Target: hydrogenase maturation protease from Sulfolobaceae.

Target sequence: MDLTGPPTLAALGYLYQGDYSIPLRAMEELRREGLEVLDLSLGAFKAASLLQHVSPSILVILTAERRGKRELRLYRPGGVVSPFSTWMEISTSVKAYYMDVDTFLKVSRSLGVLPDLTLVLECEVERDEGMELSQWGKECLRMMKEKAMELLRDTSVISTTPLRDLE

Starting minibinder sequence: SREERRRRMEAELEALRITAEKLRRFLEEAHAQILRRIREVEEAGEGNGERARRLRWYLAKLEIMMELAPRYYRDEARDIREKYAQ

In silico complex, binder last:
Amino acid sequence: MDLTGPPTLAALGYLYQGDYSIPLRAMEELRREGLEVLDLSLGAFKAASLLQHVSPSILVILTAERRGKRELRLYRPGGVVSPFSTWMEISTSVKAYYMDVDTFLKVSRSLGVLPDLTLVLECEVERDEGMELSQWGKECLRMMKEKAMELLRDTSVISTTPLRDLE
Amino acid sequence: SREERRRRMEAELEALRITAEKLRRFLEEAHAQILRRIREVEEAGEGNGERARRLRWYLAKLEIMMELAPRYYRDEARDIREKYAQ
């Protein structure tokens, strides 16, 4: 496995949903600094086609999700808890604009477009409505940007990054 | 250049084609598996039960998606061509 190439950054988020917008804000700020960041907030078919086209060797997904603990998380996608539900999720998600991160990962893997070397950098969501981030969301956005820049320079951490099973 | 733009467009269309074929194969496999599961439940004498009704509901959704997926492909292909038309 060759880990010397730069990773591809991508964002999966939702505008107008409070802290769920953190990854899109991070994407815009990183783009202003001259970095390329893919926008995967496109629905399953378009996002899969984009991943097929780009074919990144290492993918870092910036995202936000409610898991119940205030933190910035870094993990690799683990196993699927229910493989049968993945078929249902794919069949209903082709045009879905909004997908949670677990559904996106399951669909992308099932379609063969998710790189084996995928990291998920994920902020906890506290505020889930409106145009503004929570105070936590603002802090997590700052930390997410810093961690993304760190990962662009050195991805050796992927070998020790914990797996998180997909629900 | 115009030739470089054409090559880029063709690469995006090829990626879309490959992804659409992967989706088609996955949906066909899912369809076969759901039908097999329904038959198993019916053979077990539970064809009028909640599990069978749920499976038939998922089957109906899946068949609608199988019918619509080629239209999604054509729409996206058109959008790609329009993106590169200028």

All structures and changes in binding described here were predicted by computation, and none was measured.

## Variant 1: F26->R

Predicted binding for F26->R showed a large loss relative to the starting design, which remained the template (the best design so far, on which each swap was made). In binder helix 1, F26 had rested against target W87, I90 and S110. With arginine, the binder could not be placed reliably on the target, probably because a charged group suited this largely nonpolar patch poorly.

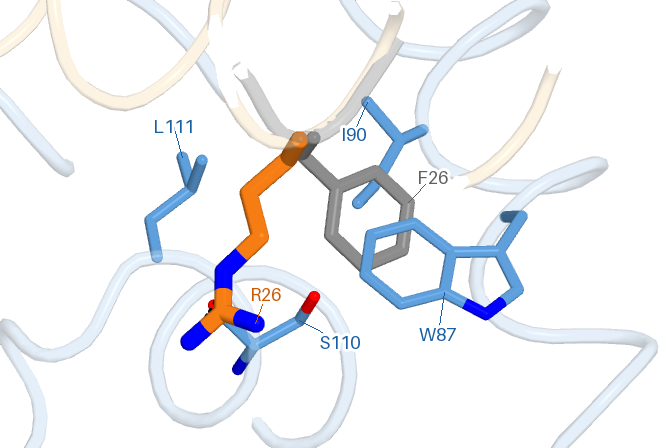
F26->R near target W87, I90, S110 and L111, with the old side chain in gray, the new one in orange and target residues in blue. Throughout, dashed lines are the polar contacts of just the one model drawn; the description keeps to bonds found in a majority of the models.

## Variant 2: Y72->L

With Y72->L in place, the target was predicted to be engaged far better, and this variant became the template. In binder helix 2, tyrosine had contacted target V94 and K95. Leucine met target F45 instead, and binder L23 also gained contact with that ring. A closer hydrophobic cluster around F45 may have supplied the benefit in this template.

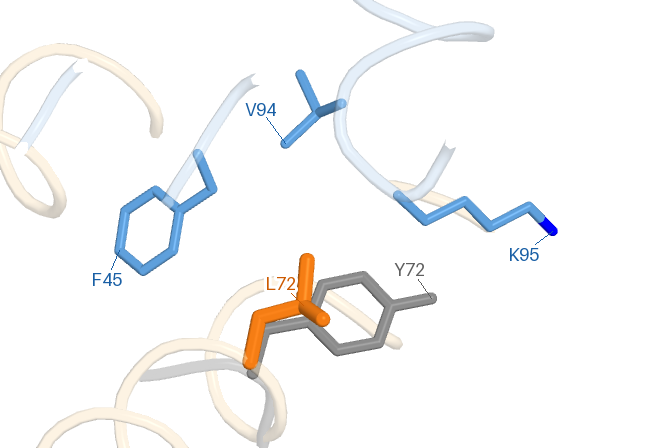
Y72->L beside target F45, V94 and K95.

## Variant 3: K22->Q

Applied to the new template, K22->Q was predicted to be highly detrimental and was dropped. This helix 1 lysine had hydrogen-bonded to target Q52 and lain against target L111. The variant gave no dependable binding arrangement. Shorter and uncharged, glutamine may have been unable to supply both the polar tip and the long nonpolar stem.

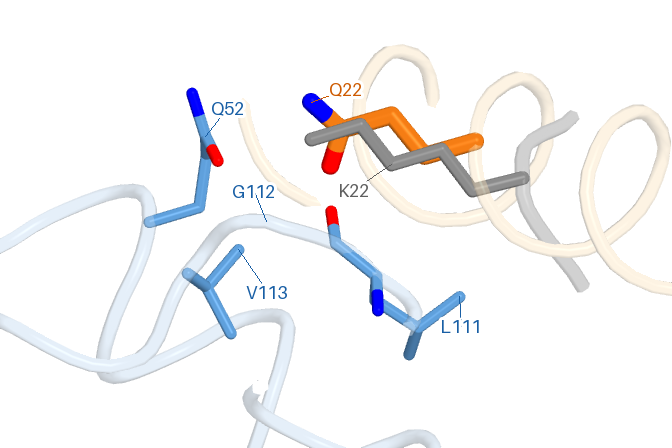
K22->Q with target Q52, L111, G112 and V113.

## Variant 4: L72->A

Variant L72->A gave a large loss in predicted affinity, so leucine stayed. L72 had leaned on target F45, whereas the alanine variant had no convincing position on the target. A methyl group was probably too small to reach the ring from helix 2.

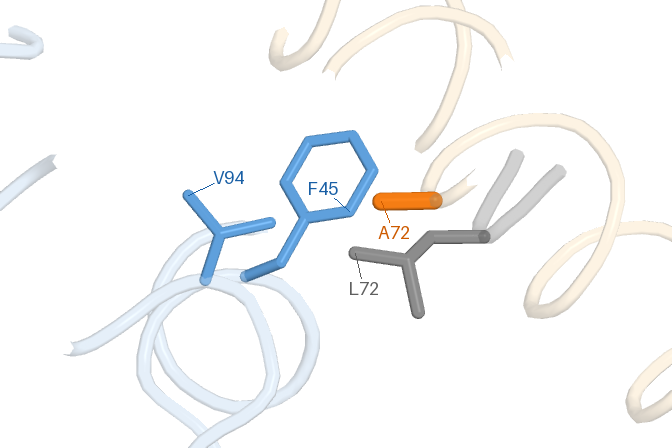
L72->A next to target F45 and V94.

## Variant 5: T19->N

When the binder carried T19->N, its expected affinity fell sharply, and the swap was discarded. In helix 1, T19 had nestled among target F45, A48 and S49. No trustworthy complex emerged with asparagine. Threonine's compact branch and methyl group likely fitted this helical surface better than a longer, more polar amide.

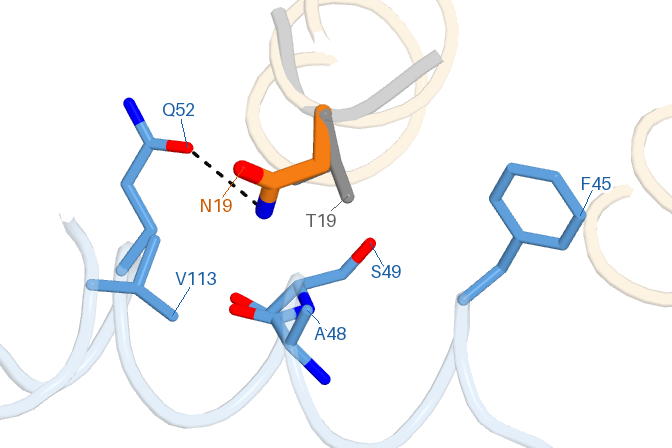
T19->N among target F45, A48, S49, Q52 and V113.

## Variant 6: M65->F

Predicted affinity for M65->F was classed as improved, and the swap joined Y72->L in the template. Methionine in helix 2 had touched target S91 and V94, while phenylalanine lay against target W87. Binder L27 also reached W87 as binder A30 lost it, and binder F26 added target P83 and L111. Aromatic packing against the tryptophan, together with these shifts, plausibly accounted for the gain.

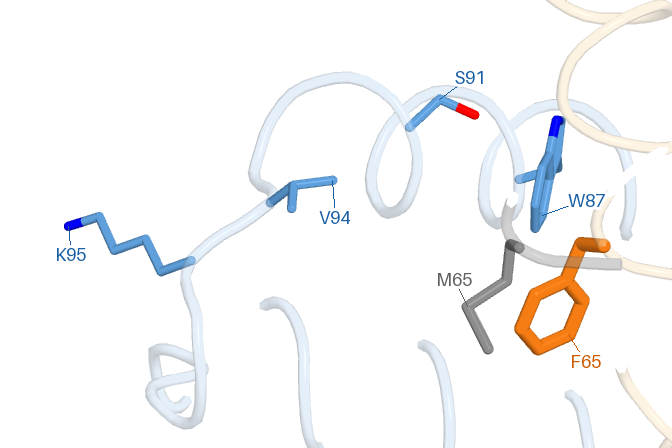
M65->F with target W87, S91, V94 and K95.

## Variant 7: L16->A

Modelled binding for L16->A showed a gain over the template, and the swap was carried forward. Leucine in helix 1 had contacted target F45. Alanine gave that up, but its backbone hydrogen-bonded to target S49, and binder E76 and D79 formed salt bridges with target K46. Binder F26 lost target W87. The smaller side chain may have let this end of the binder settle closer.

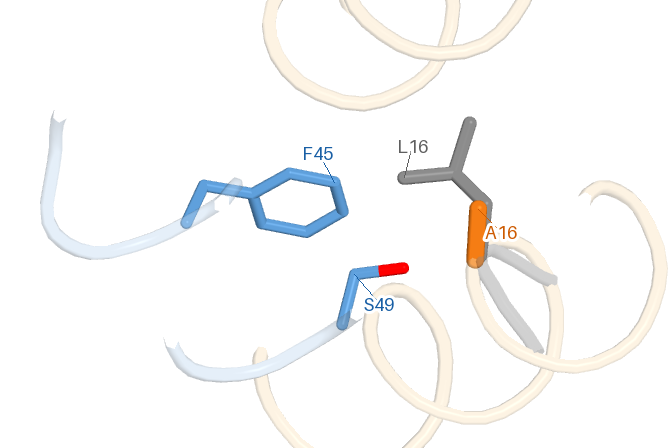
L16->A beside target F45 and S49.

## Variant 8: L55->Y

With L55->Y in place, the target was predicted to be engaged about as well as by the template, which kept leucine. Both side chains reached from helix 2 to target F84, and no other contact changed. The added ring and hydroxyl apparently offered little beyond what leucine provided.

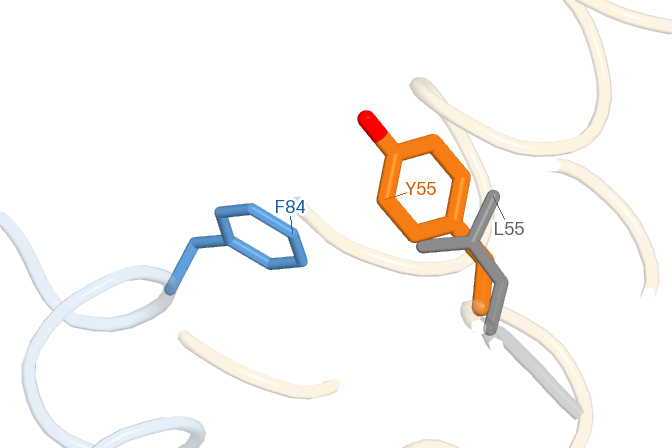
L55->Y next to target F84.

## Variant 9: Y58->V

Applied to this binder, Y58->V was predicted to be very harmful to binding and was not kept. In helix 2, Y58 had spanned target M88, S91 and T92, with a backbone hydrogen bond to target W87. Valine retained all but the T92 contact. Its smaller surface and weaker preference for helices could both have contributed to so large a drop.

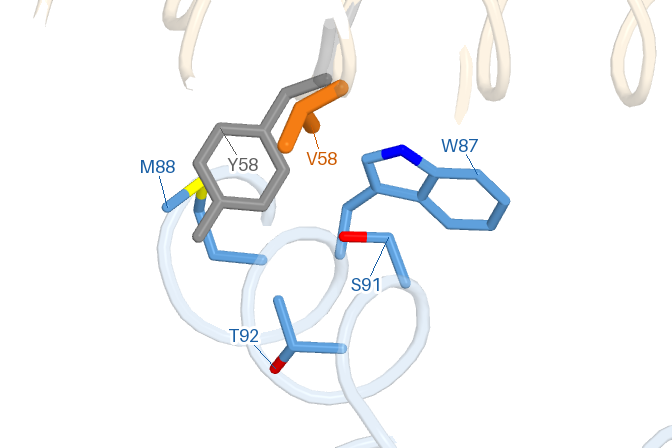
Y58->V with target W87, M88, S91 and T92.

## Variant 10: A30->I

Variant A30->I brought a steep loss in predicted affinity, leaving the template unchanged. Alanine in helix 1 had touched target P83, and isoleucine reached target W87 as well. However, binder E29 and Q33 lost P83, and binder L23 lost target F45. The extra bulk seemed to wedge the helix away from its other partners.

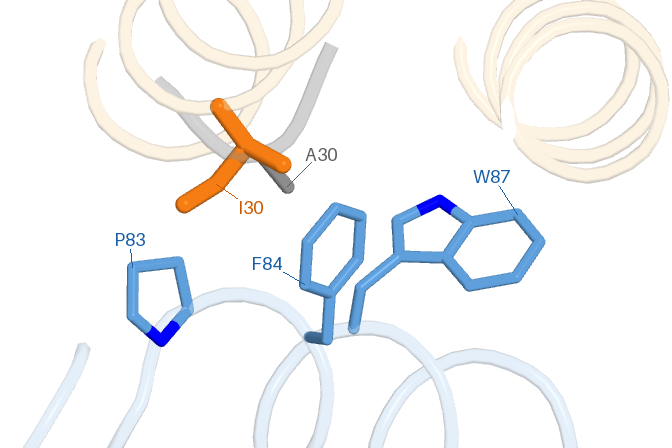
A30->I near target P83, F84 and W87.

## Variant 11: E12->D

When the binder carried E12->D, its computed affinity fell, so glutamate stayed. Early in helix 1, E12 had lain against target H53. Aspartate only grazed target S49 and H53, and binder K22 lost target L111. Since the charge was unchanged, shorter reach was a likely cause.

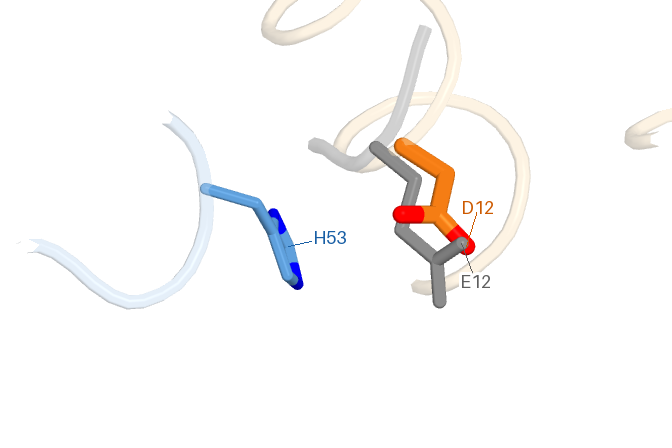
E12->D beside target H53.

## Variant 12: Q33->N

Predicted affinity for Q33->N was severely compromised, and the swap was dropped. Q33 in helix 1 had contacted target P83 and F84 and hydrogen-bonded to the F84 backbone. Asparagine made no lasting contact, probably because it was a methylene too short. Binder F26 and I34 gained target W87 and binder Y58 gained F84, but binder K22, L23 and F26 lost target L111, F45 and P83, respectively.

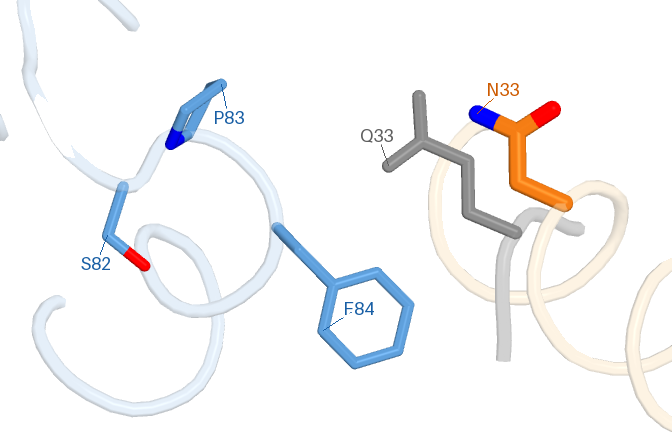
Q33->N with target S82, P83 and F84.

## Variant 13: L72->Y

Predicted binding for L72->Y was roughly level with the template, which retained leucine. The restored tyrosine now met target F45, as leucine did, and binder Y58 gained packing against target W87. Leucine's earlier advantage therefore appeared to depend on its surroundings: with M65->F + L16->A present, either side chain could reach F45.

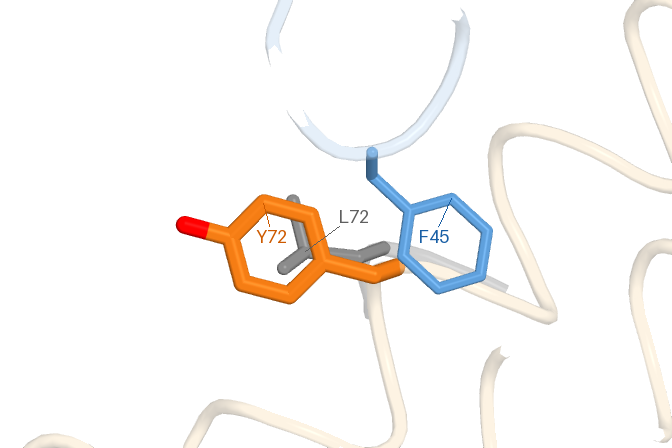
L72->Y next to target F45.

## Variant 14: E29->S

With E29->S in place, modelled engagement of the target was about the same, and the swap was not adopted. Serine preserved this helix 1 position's contact with target P83, while binder Y58 added packing against target W87. Neither glutamate's charge nor its length seemed necessary here.

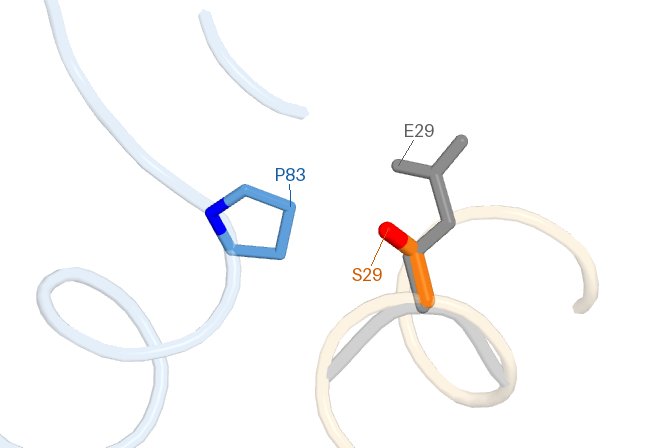
E29->S beside target P83.

## Variant 15: L62->N

Applied to the template, L62->N was predicted to weaken binding greatly and was discarded. Leucine in helix 2 had pressed against target W87, whereas asparagine merely brushed target S91. Binder F26 and A30 picked up W87, but F26 lost target P83 and T86, and binder K22 lost target L111. A polar amide probably disrupted the hydrophobic packing around the tryptophan.

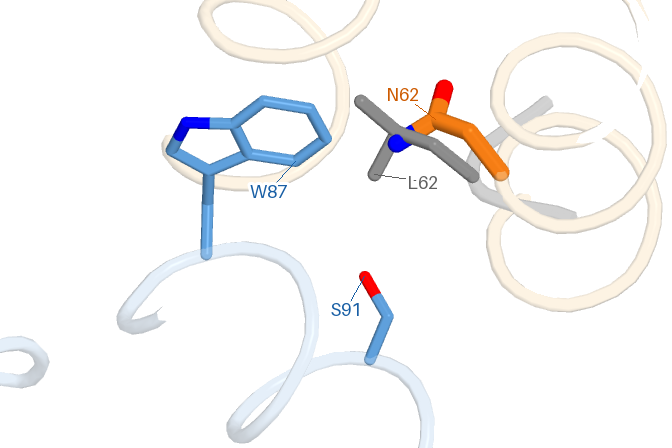
L62->N near target W87 and S91.

## Variant 16: Q33->E

Variant Q33->E gave near parity in predicted affinity, and glutamine stayed. Glutamate still lay against target F84, although the backbone hydrogen bond and the target P83 contact disappeared, and binder F26 lost target I90. Set beside Q33->N, this suggested that the length to reach F84 mattered more than the hydrogen bond.

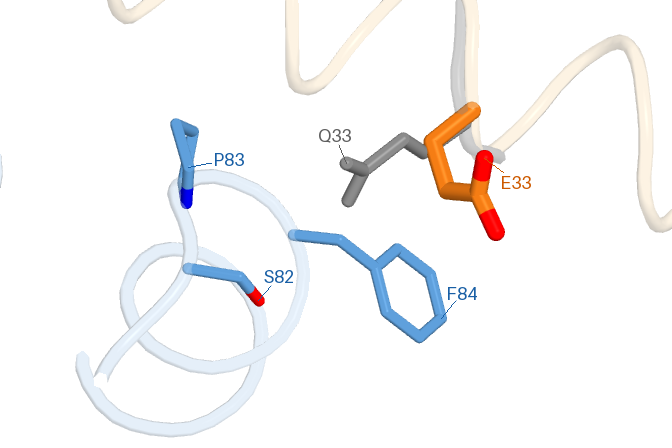
Q33->E with target S82, P83 and F84.

## Variant 17: A20->R

When the binder carried A20->R, its expected affinity dropped steeply, and alanine was retained. A20 in helix 1 had sat against target F45, but arginine found no stable partner on the target. Binder A16 lost its hydrogen bond to target S49, and binder T19 and Y58 lost target F45 and T92, respectively. Binder F65 reached F45 and binder E76 hydrogen-bonded to S49, evidently without compensating. The long, charged side chain likely crowded a tight nonpolar site.

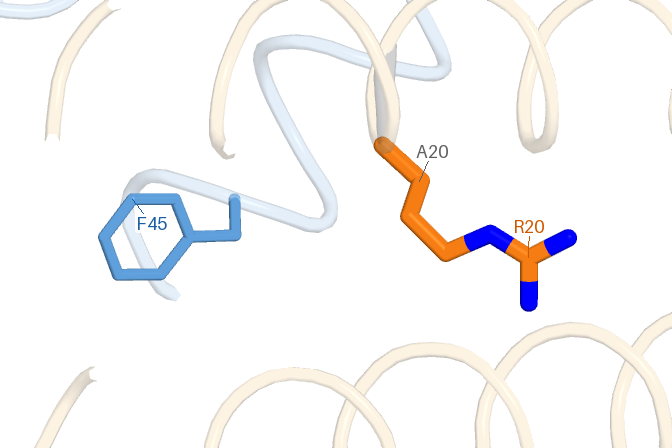
A20->R next to target F45.

## Final design

The best design overall carried Y72->L + M65->F + L16->A. It was predicted to bind far better than the starting design, and its interface was modelled with confidence.

Final sequence: SREERRRRMEAELEAARITAEKLRRFLEEAHAQILRRIREVEEAGEGNGERARRLRWYLAKLEIFMELAPRLYRDEARDIREKYAQ

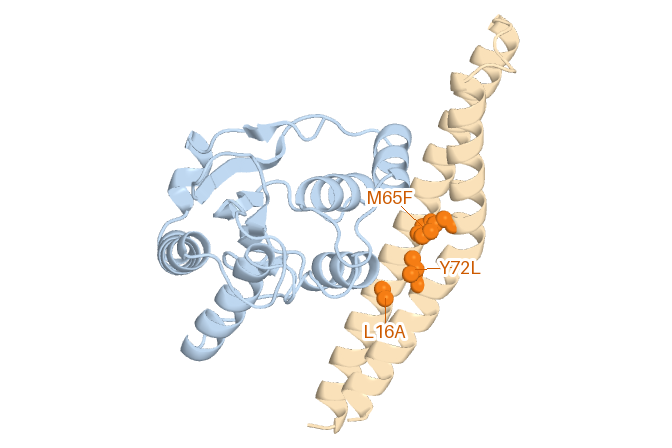
The whole final complex, with the target in pale blue, the binder in pale orange and side chains that differ from the start as orange spheres.

## What the target wanted from a binder

The predictions favored close, mostly hydrophobic packing on two helical regions of the target. Around target F45, they preferred alanine at binder positions 16 and 20, compact threonine at 19, and a side chain at 72 large enough to reach the ring. Leucine served there, as did tyrosine in the later template. Long charged binder residues bordered this patch: E12 met target H53, K22 met target Q52 and L111, and E76 and D79 paired with target K46.

Along target P83 to T92, the predictions favored aromatic residues at binder positions 26, 58 and 65, leucine at 62 against target W87, and a small residue at 30. Binder position 33 needed the reach of glutamine or glutamate. Positions 29 and 55 were more forgiving, accepting serine and tyrosine, respectively.

The swaps to avoid, by these predictions, were those that put charge or a polar amide on nonpolar contacts (binder 19, 20, 26 and 62), added bulk where the helices lay close (20 and 30), or shortened side chains that had to reach the target (12, 22, 33, 58 and, as far as alanine, 72).